Substitutions in a nanobody directed at a DUF2171 domain-containing protein

The target is a DUF2171 domain-containing protein from Sphingomonadaceae.

Target sequence: MSIATINLGDRVRDKITGVEGIVIGITDWLTACRHIGVKREGVDKDGKPWEMMWFDEPNVTVIQPGVYAPAQPDPATGLKAGGPIPNGR

Starting nanobody, numbered sequentially along the chain: QVQLVESGGGLVQAGGTLKLSCAASGSISSFFWMAWYRQAPGKQRELVASITITGTTWYADSVKGRFTISKDNAENTLYLRMNSLKPEDTAVYYCKALALRPYREIDYWGQGTQVTVSS

The two are predicted to dock like this:
Amino acid sequence: MSIATINLGDRVRDKITGVEGIVIGITDWLTACRHIGVKREGVDKDGKPWEMMWFDEPNVTVIQPGVYAPAQPDPATGLKAGGPIPNGR
Amino acid sequence: QVQLVESGGGLVQAGGTLKLSCAASGSISSFFWMAWYRQAPGKQRELVASITITGTTWYADSVKGRFTISKDNAENTLYLRMNSLKPEDTAVYYCKALALRPYREIDYWGQGTQVTVSS
Repeated sequence: MSIATINLGDRVRDKITGVEGIVIGITDWLTACRHIGVKREGVDKDGKPWEMMWFDEPNVTVIQPGVYAPAQPDPATGLKAGGPIPNGR
Repeated sequence: QVQLVESGGGLVQAGGTLKLSCAASGSISSFFWMAWYRQAPGKQRELVASITITGTTWYADSVKGRFTISKDNAENTLYLRMNSLKPEDTAVYYCKALALRPYREIDYWGQGTQVTVSS
């Protein structure tokens, strides 16, 4: 069994719940598996984004790698900017 | 710290068209979700239209078919094109953006632009 590496910006699915979304965070834990932070794509019936959800890495499958480019740090703030891979740039 | 500034509001006759702009002081390509809200006198602020980072749009039933939300990442601007305006669309229109930060989500709001539709 081959398990693809999960990266920020991948589209993934949690096998347990069936929830799909974009990887927005990955956390490592001393005594637990890695957790994969997922933001569901789209909006709810009222037009609002769903809350972040966190899943255990072993239950998460990559559907499409690299939907968004990993963030680059903002030199002025030290924060990272994310988003779609720039078109033609 | 991002600032959002709306423009393009004004007085227009029923049936008319307006295009609202929301200029951001920084890159909008990192906002996970952006939206237009409106607040009519004596009413609660309501979500009118939204667009996600992937381009998925949503519209309230009251404006579906008449309003179009869009964004231009190169110009760091969110737009709302409003066609077939009705007196009921009279409100202050606000831009909102959602940014993701470690362990939290941050809402940014604009100051609003007045739209008045005369009958």

All structures and effects on binding described here are computed, and none has been tested by experiment.

Trial 1. The F32K variant is predicted to bind far more weakly than the template, the best design so far, which here is the starting nanobody. Binder F32, in CDR1, rests against target K39. Lysine replaces that aromatic surface with a like charge, a plausible source of repulsion, although the variant yields no reliable pose in which to check this.

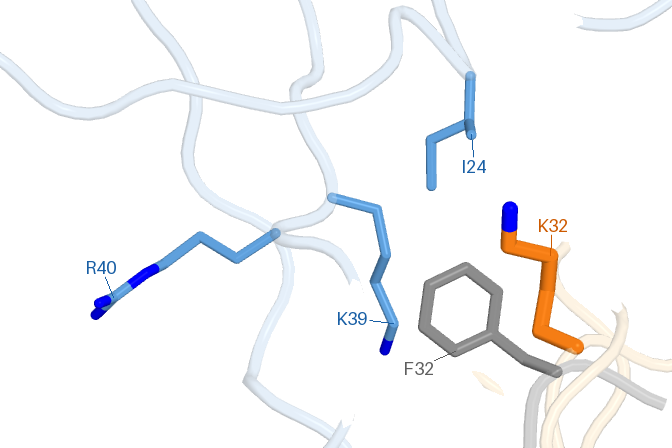
F32K near target I24, K39 and R40, with the old side chain gray, the new one orange and target residues blue. Dashes in these pictures mark polar contacts in a single prediction; only those that persist from model to model count as bonds in the text.

Trial 2. Compared with the template, W58R produces looser predicted binding. In CDR2, W58 lies against target loop residues V43, D46 and G47 and hydrogen-bonds to the backbone of K45. Flexible, charged arginine may be a poor replacement for a broad ring on this loop, but its position cannot be modeled with confidence.

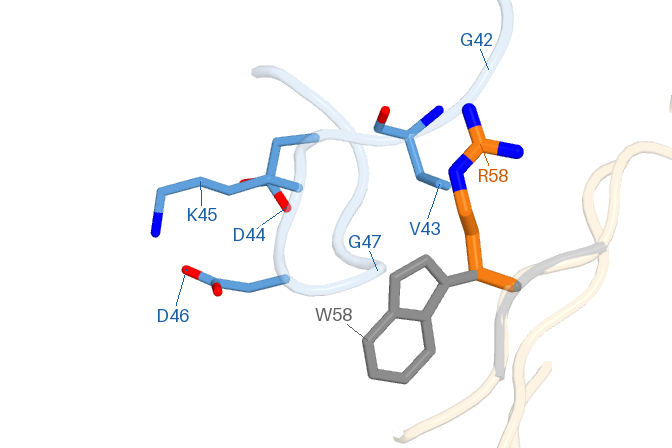
W58R beside target residues G42 to G47, with the variant laid onto the earlier design's pose.

Trial 3. With W33F/W58Y introduced, predicted affinity holds about steady. In CDR1, W33 hydrogen-bonds to the backbone of target G47 and touches K48 and P49, whereas F33 meets V43 and P49. Y58 retains only target V43. The binder shifts, its Y37 bonding to the target G47 backbone in place of its S50, while its F32 reaches target I22 and I24. These gains may offset the losses, and the template is unchanged.

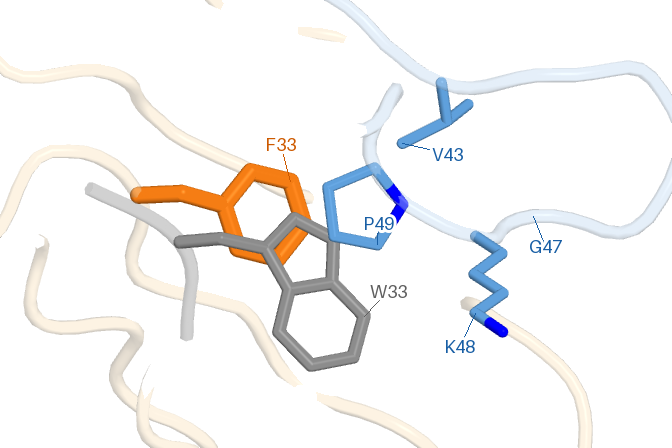
W33F with target V43, G47, K48 and P49.

Trial 4. Carrying S30I/T52D, the binder is predicted to bind better than the template. In CDR1, S30 only grazes target A81 and G82, and I30 finds no steady partner. In CDR2, D52 keeps threonine's contact with target G42 and adds a hydrogen bond to its backbone. As the pose shifts, binder T54 gains target E41 and binder W58 leaves target V43. The new bond is a plausible contributor, but neither substitution is tested alone. Both are carried forward.

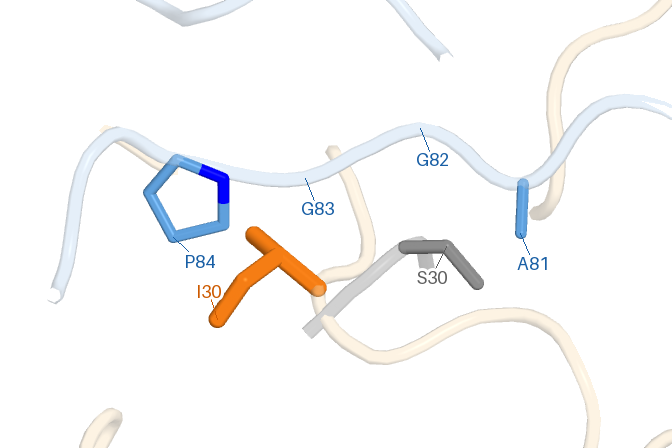
S30I near target A81, G82, G83 and P84.

Trial 5. The modeled interaction of the W58H variant loses strength against the template. Histidine touches target V43, giving up tryptophan's contacts with K45, D46 and G47. The binder moves, and its W33 and S50 both lose their hydrogen bonds to the target G47 backbone. The smaller ring may support this loop less well.

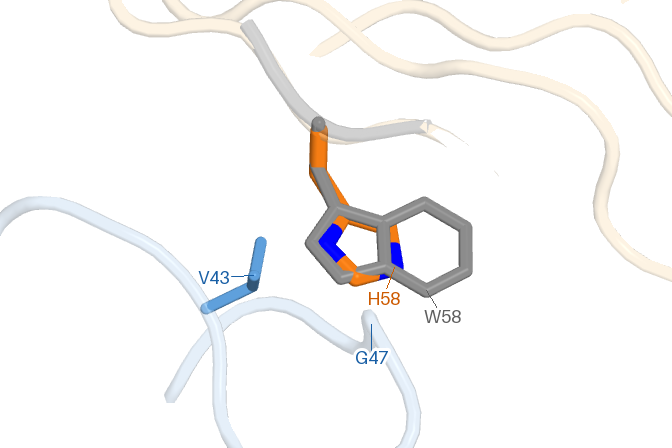
W58H with target V43 and G47, the old binder laid onto the new pose.

Trial 6. W33Q, set against the template, gives weaker predicted binding. Glutamine bonds to the backbone of target G42 but abandons G47, K48 and P49. In the shifted pose, binder S50 and W58 lose their bonds to the loop, and binder D52 approaches the like charge of target E41. Since phenylalanine is tolerated in trial 3, alongside W58Y, the aromatic face at position 33 probably matters more than its hydrogen bond.

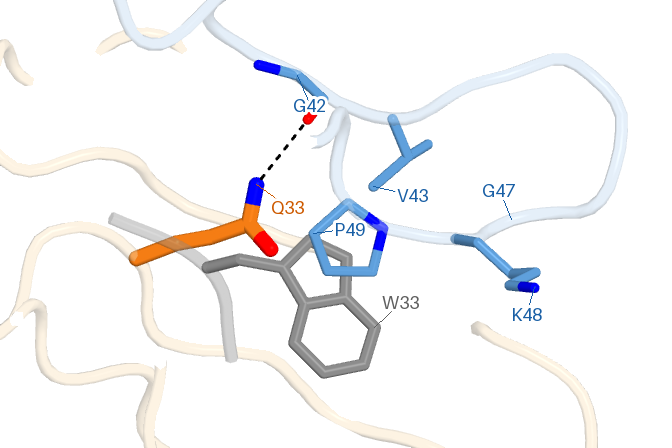
W33Q with target G42, V43, G47, K48 and P49.

Trial 7. When D52V is introduced, the computed affinity falls. Valine still touches target G42, but its hydrocarbon side chain cannot accept aspartate's hydrogen bond from the backbone. The pose shifts, with binder T54 leaving target E41 and binder W58 regaining target V43. This largely reverses the contact changes of trial 4 and supports a role for the aspartate.

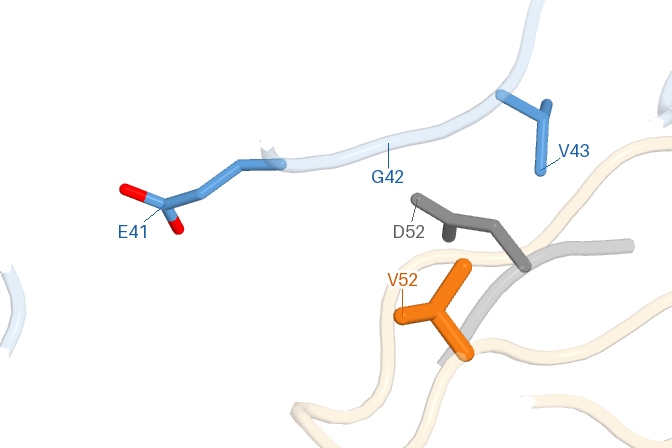
D52V with target E41, G42 and V43.

Trial 8. With R101S in CDR3, the binder is expected to bind much like the template. Arginine only brushes target M52, and serine makes no lasting contact. Binder E105 also loses its contacts with target M52 as the pose shifts, at little apparent cost. This edge of the interface seems to contribute little, and the template keeps R101.

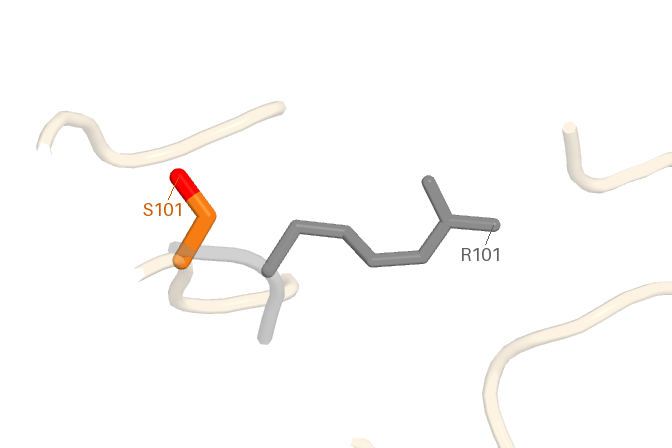
R101S, with no target residue close enough to be drawn.

Trial 9. The T56Y variant forms a weaker predicted interaction than the template. In CDR2, threonine touches target G42, and tyrosine extends this to V43. Binder W58 also gains target V43, but binder W33 loses target K48 and binder D52 sits less snugly against target G42. The added bulk may disturb its neighbors' fit to the loop.

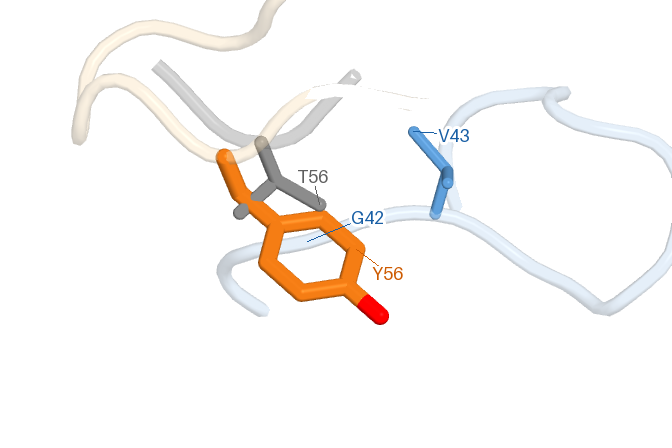
T56Y with target G42 and V43.

Trial 10. Relative to the template, S29V produces roughly equivalent predicted binding. This CDR1 serine skims target G82 and G83, and valine similarly skims A81. The added hydrophobic surface apparently finds little to cover, and the substitution is not kept.

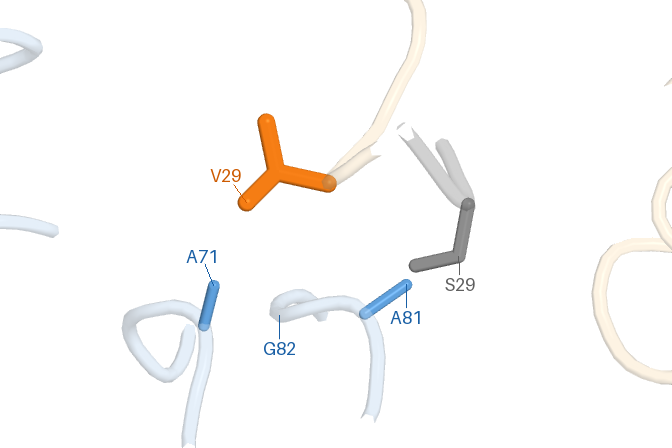
S29V near target A71, A81 and G82, the old binder laid onto the new pose.

Trial 11. With S29N in place, predicted affinity rises. Asparagine settles against target K80, where serine made only glancing contact with G82 and G83. Its longer, polar side chain may suit the neighborhood of a lysine better than serine or valine does, although no hydrogen bond is evident. N29 joins the template.

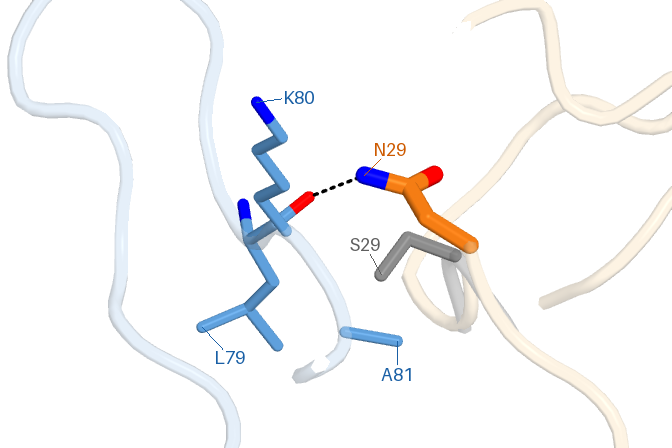
S29N with target L79, K80 and A81, the old binder laid onto the new pose.

Trial 12. Carrying L100R, the binder is predicted to bind worse than the template. In CDR3, leucine lies against target I24 and K39, while arginine keeps I24 and trades K39 for M52. The pose shifts, binder F32 moves from target I24 to P49, and binder Y103 loses its hydrogen bond and packing with target T27. A positive charge probably fits poorly on this greasy strand surface beside a lysine.

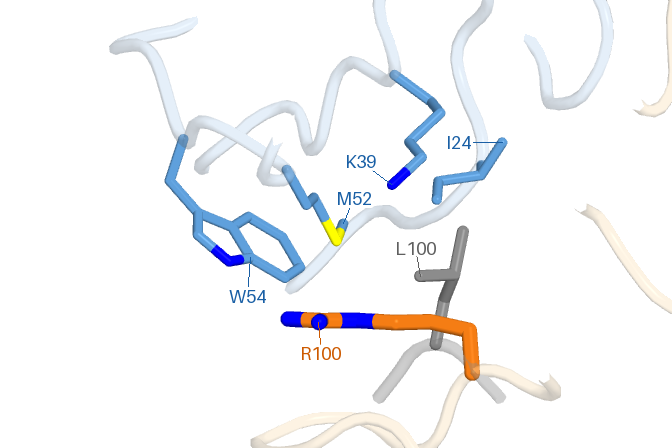
L100R with target I24, K39, M52 and W54.

Trial 13. The interaction of the I53Y variant gains predicted strength over the template. In CDR2, isoleucine touches target Y68, whereas tyrosine lies against I22 and E41 and hydrogen-bonds to E41. The binder repositions so that its I30 backbone bonds to target Y68, its L100 reaches target I22 and its P102 meets target L8. It gives up some contact with target I24, G42 and T27. The gain may come from the hydroxyl, the ring or the wider rearrangement. Y53 is carried forward.

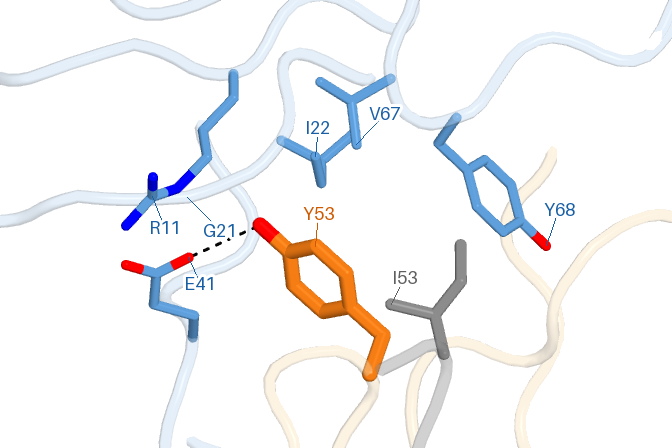
I53Y with target I22, E41, V67 and Y68.

Trial 14. F31M loosens predicted binding compared with the template. At this CDR1 position both side chains barely reach target Y68, and methionine also brushes P84. However, the binder I30 backbone loses its bond to target Y68, and binder F32 and L100 both leave target I22, with F32 turning to Y68. F31 may therefore act indirectly, by holding CDR1 in shape.

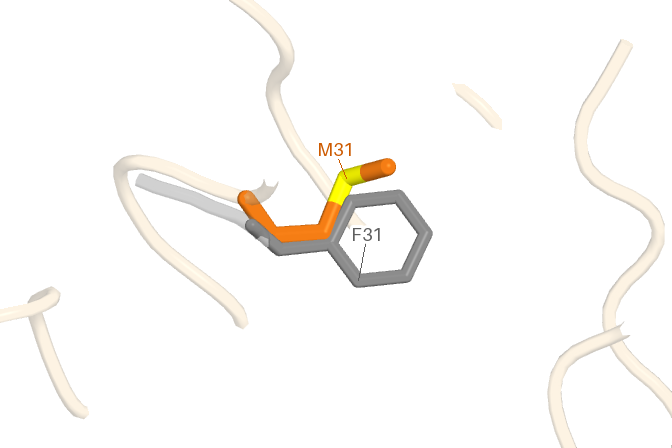
F31M, the old binder laid onto the new pose, with no target residue close enough to be drawn.

Trial 15. With I30S/W58H introduced, modeled affinity declines. S30 only grazes target Y68, without the backbone hydrogen bond that I30 makes. H58 reproduces tryptophan's bond to the target K45 backbone and its contacts with D46 and G47. The lost bond and the smaller ring could each be responsible, and this trial does not separate them.

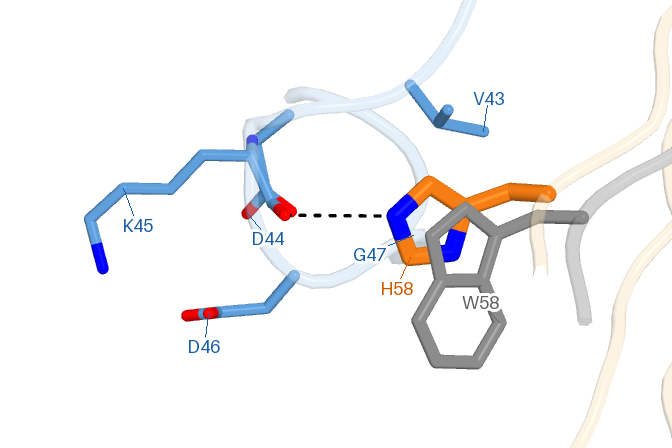
W58H beside target residues V43 to G47.

Trial 16. Bearing W58Y, the binder is predicted to bind about as well as the template. Tyrosine stays against target D46 and G47 but makes no bond to the K45 backbone. That bond thus appears dispensable when a large aromatic side chain covers the loop. The template retains W58.

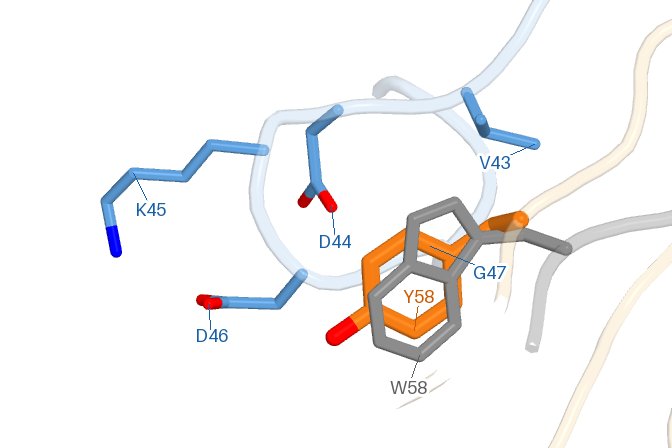
W58Y beside target residues V43 to G47.

Trial 17. The W58H variant, now made alone on the current template, loses much of its predicted binding strength. Histidine keeps the bond to the target K45 backbone and the contacts with D46 and G47, and the only evident loss is between binder W33 and target K48. The contacts do not explain so large a drop, nor the milder one in trial 15. Taken together, the position 58 variants suggest that a large, fairly hydrophobic aromatic surface counts for more than the hydrogen bond.

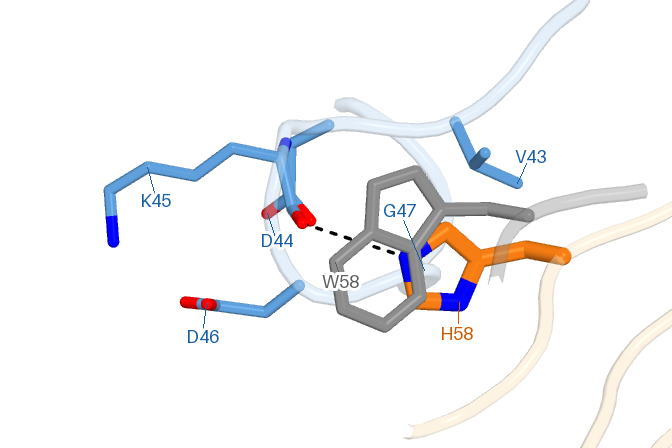
W58H with target V43, D44, K45, D46 and G47.

Trial 18. Compared with the template, Y53S/R104G gives about equal predicted binding. S53 gives up target I22 and E41 and hydrogen-bonds to Y68 instead. In CDR3, arginine and glycine at 104 both merely skim target I24. Binder D52 closes on target G42 and binder Y103 reaches target W54, while binder I30 loses its bond to target Y68 and binder E105 its packing against target K39. Tyrosine at 53 is evidently replaceable in this combination, but the template stays unchanged.

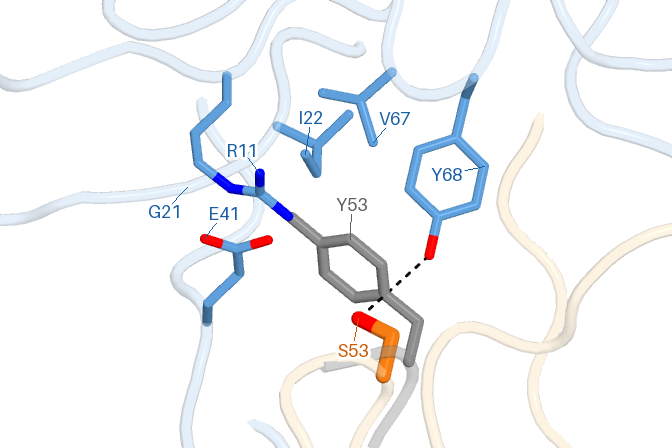
Y53S with target I22, E41, V67 and Y68.

Trial 19. With Y53D/P102M introduced, predicted affinity falls sharply. Like serine, D53 bonds to target Y68, but it also brings a negative charge close to target E41. In CDR3, M102 loses proline's contact with target L8. The pose shifts, binder F32 and L100 leave target I22, and binder I30 loses its bond to target Y68. Charge repulsion is a likely factor, though removing the rigid proline may also matter.

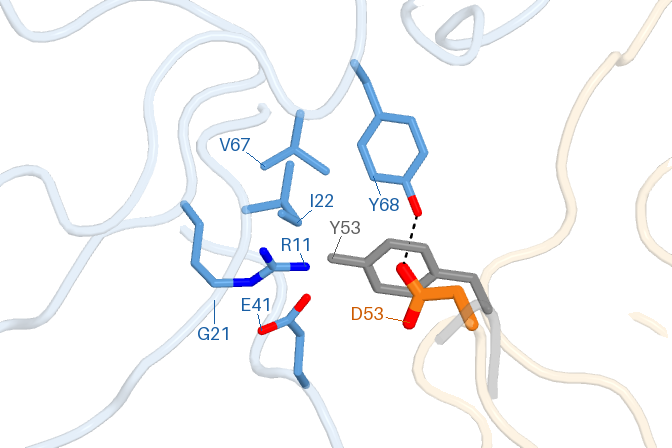
Y53D with target I22, E41, V67 and Y68.

The best design overall is that of trial 13, which carries S29N/S30I/T52D/I53Y. It has a confidently modeled interface and is predicted to bind far better than the starting nanobody.

Final sequence: QVQLVESGGGLVQAGGTLKLSCAASGSINIFFWMAWYRQAPGKQRELVASIDYTGTTWYADSVKGRFTISKDNAENTLYLRMNSLKPEDTAVYYCKALALRPYREIDYWGQGTQVTVSS

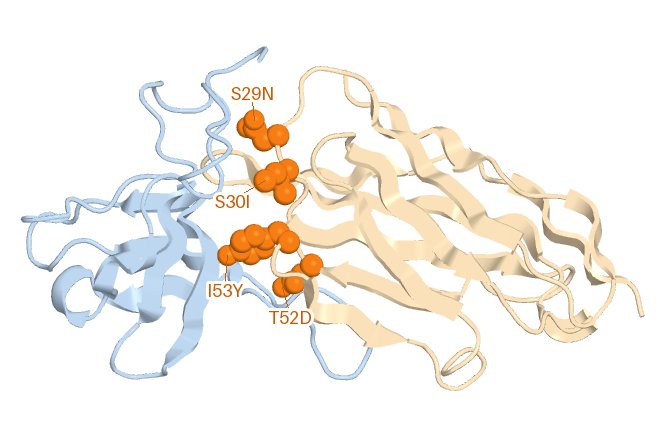
The final complex, with the target pale blue, the binder pale orange and the side chains that differ from the start as orange spheres.

The predictions favor a binder that grips the target loop from E41 to P49 with aromatic rings and hydrogen bonds to its backbone. Binder position 33 suits an aromatic residue against target P49, and position 58 suits tryptophan or tyrosine over target D46 and G47. Binder S50 bonds to the target G47 backbone, and aspartate at 52 to that of G42. At 53, tyrosine pairs with target E41, although serine is tolerated together with R104G.

On the neighboring strands, the models favor hydrophobic side chains, with binder F32 and L100 covering target I22 and K39. Binder E105 forms a salt bridge with target K39, and binder Y103 lies along target I24 to I26, though neither is varied. At the margins, the predictions prefer N29 and F31, and the binder I30 backbone bonds to target Y68. Position 101 appears permissive.

The predictions disfavor positive charge at binder positions 32 and 100 near target K39, and probably negative charge at 53 near target E41. They also argue against histidine or arginine at 58, glutamine at 33, valine at 52 and a bulky ring at 56.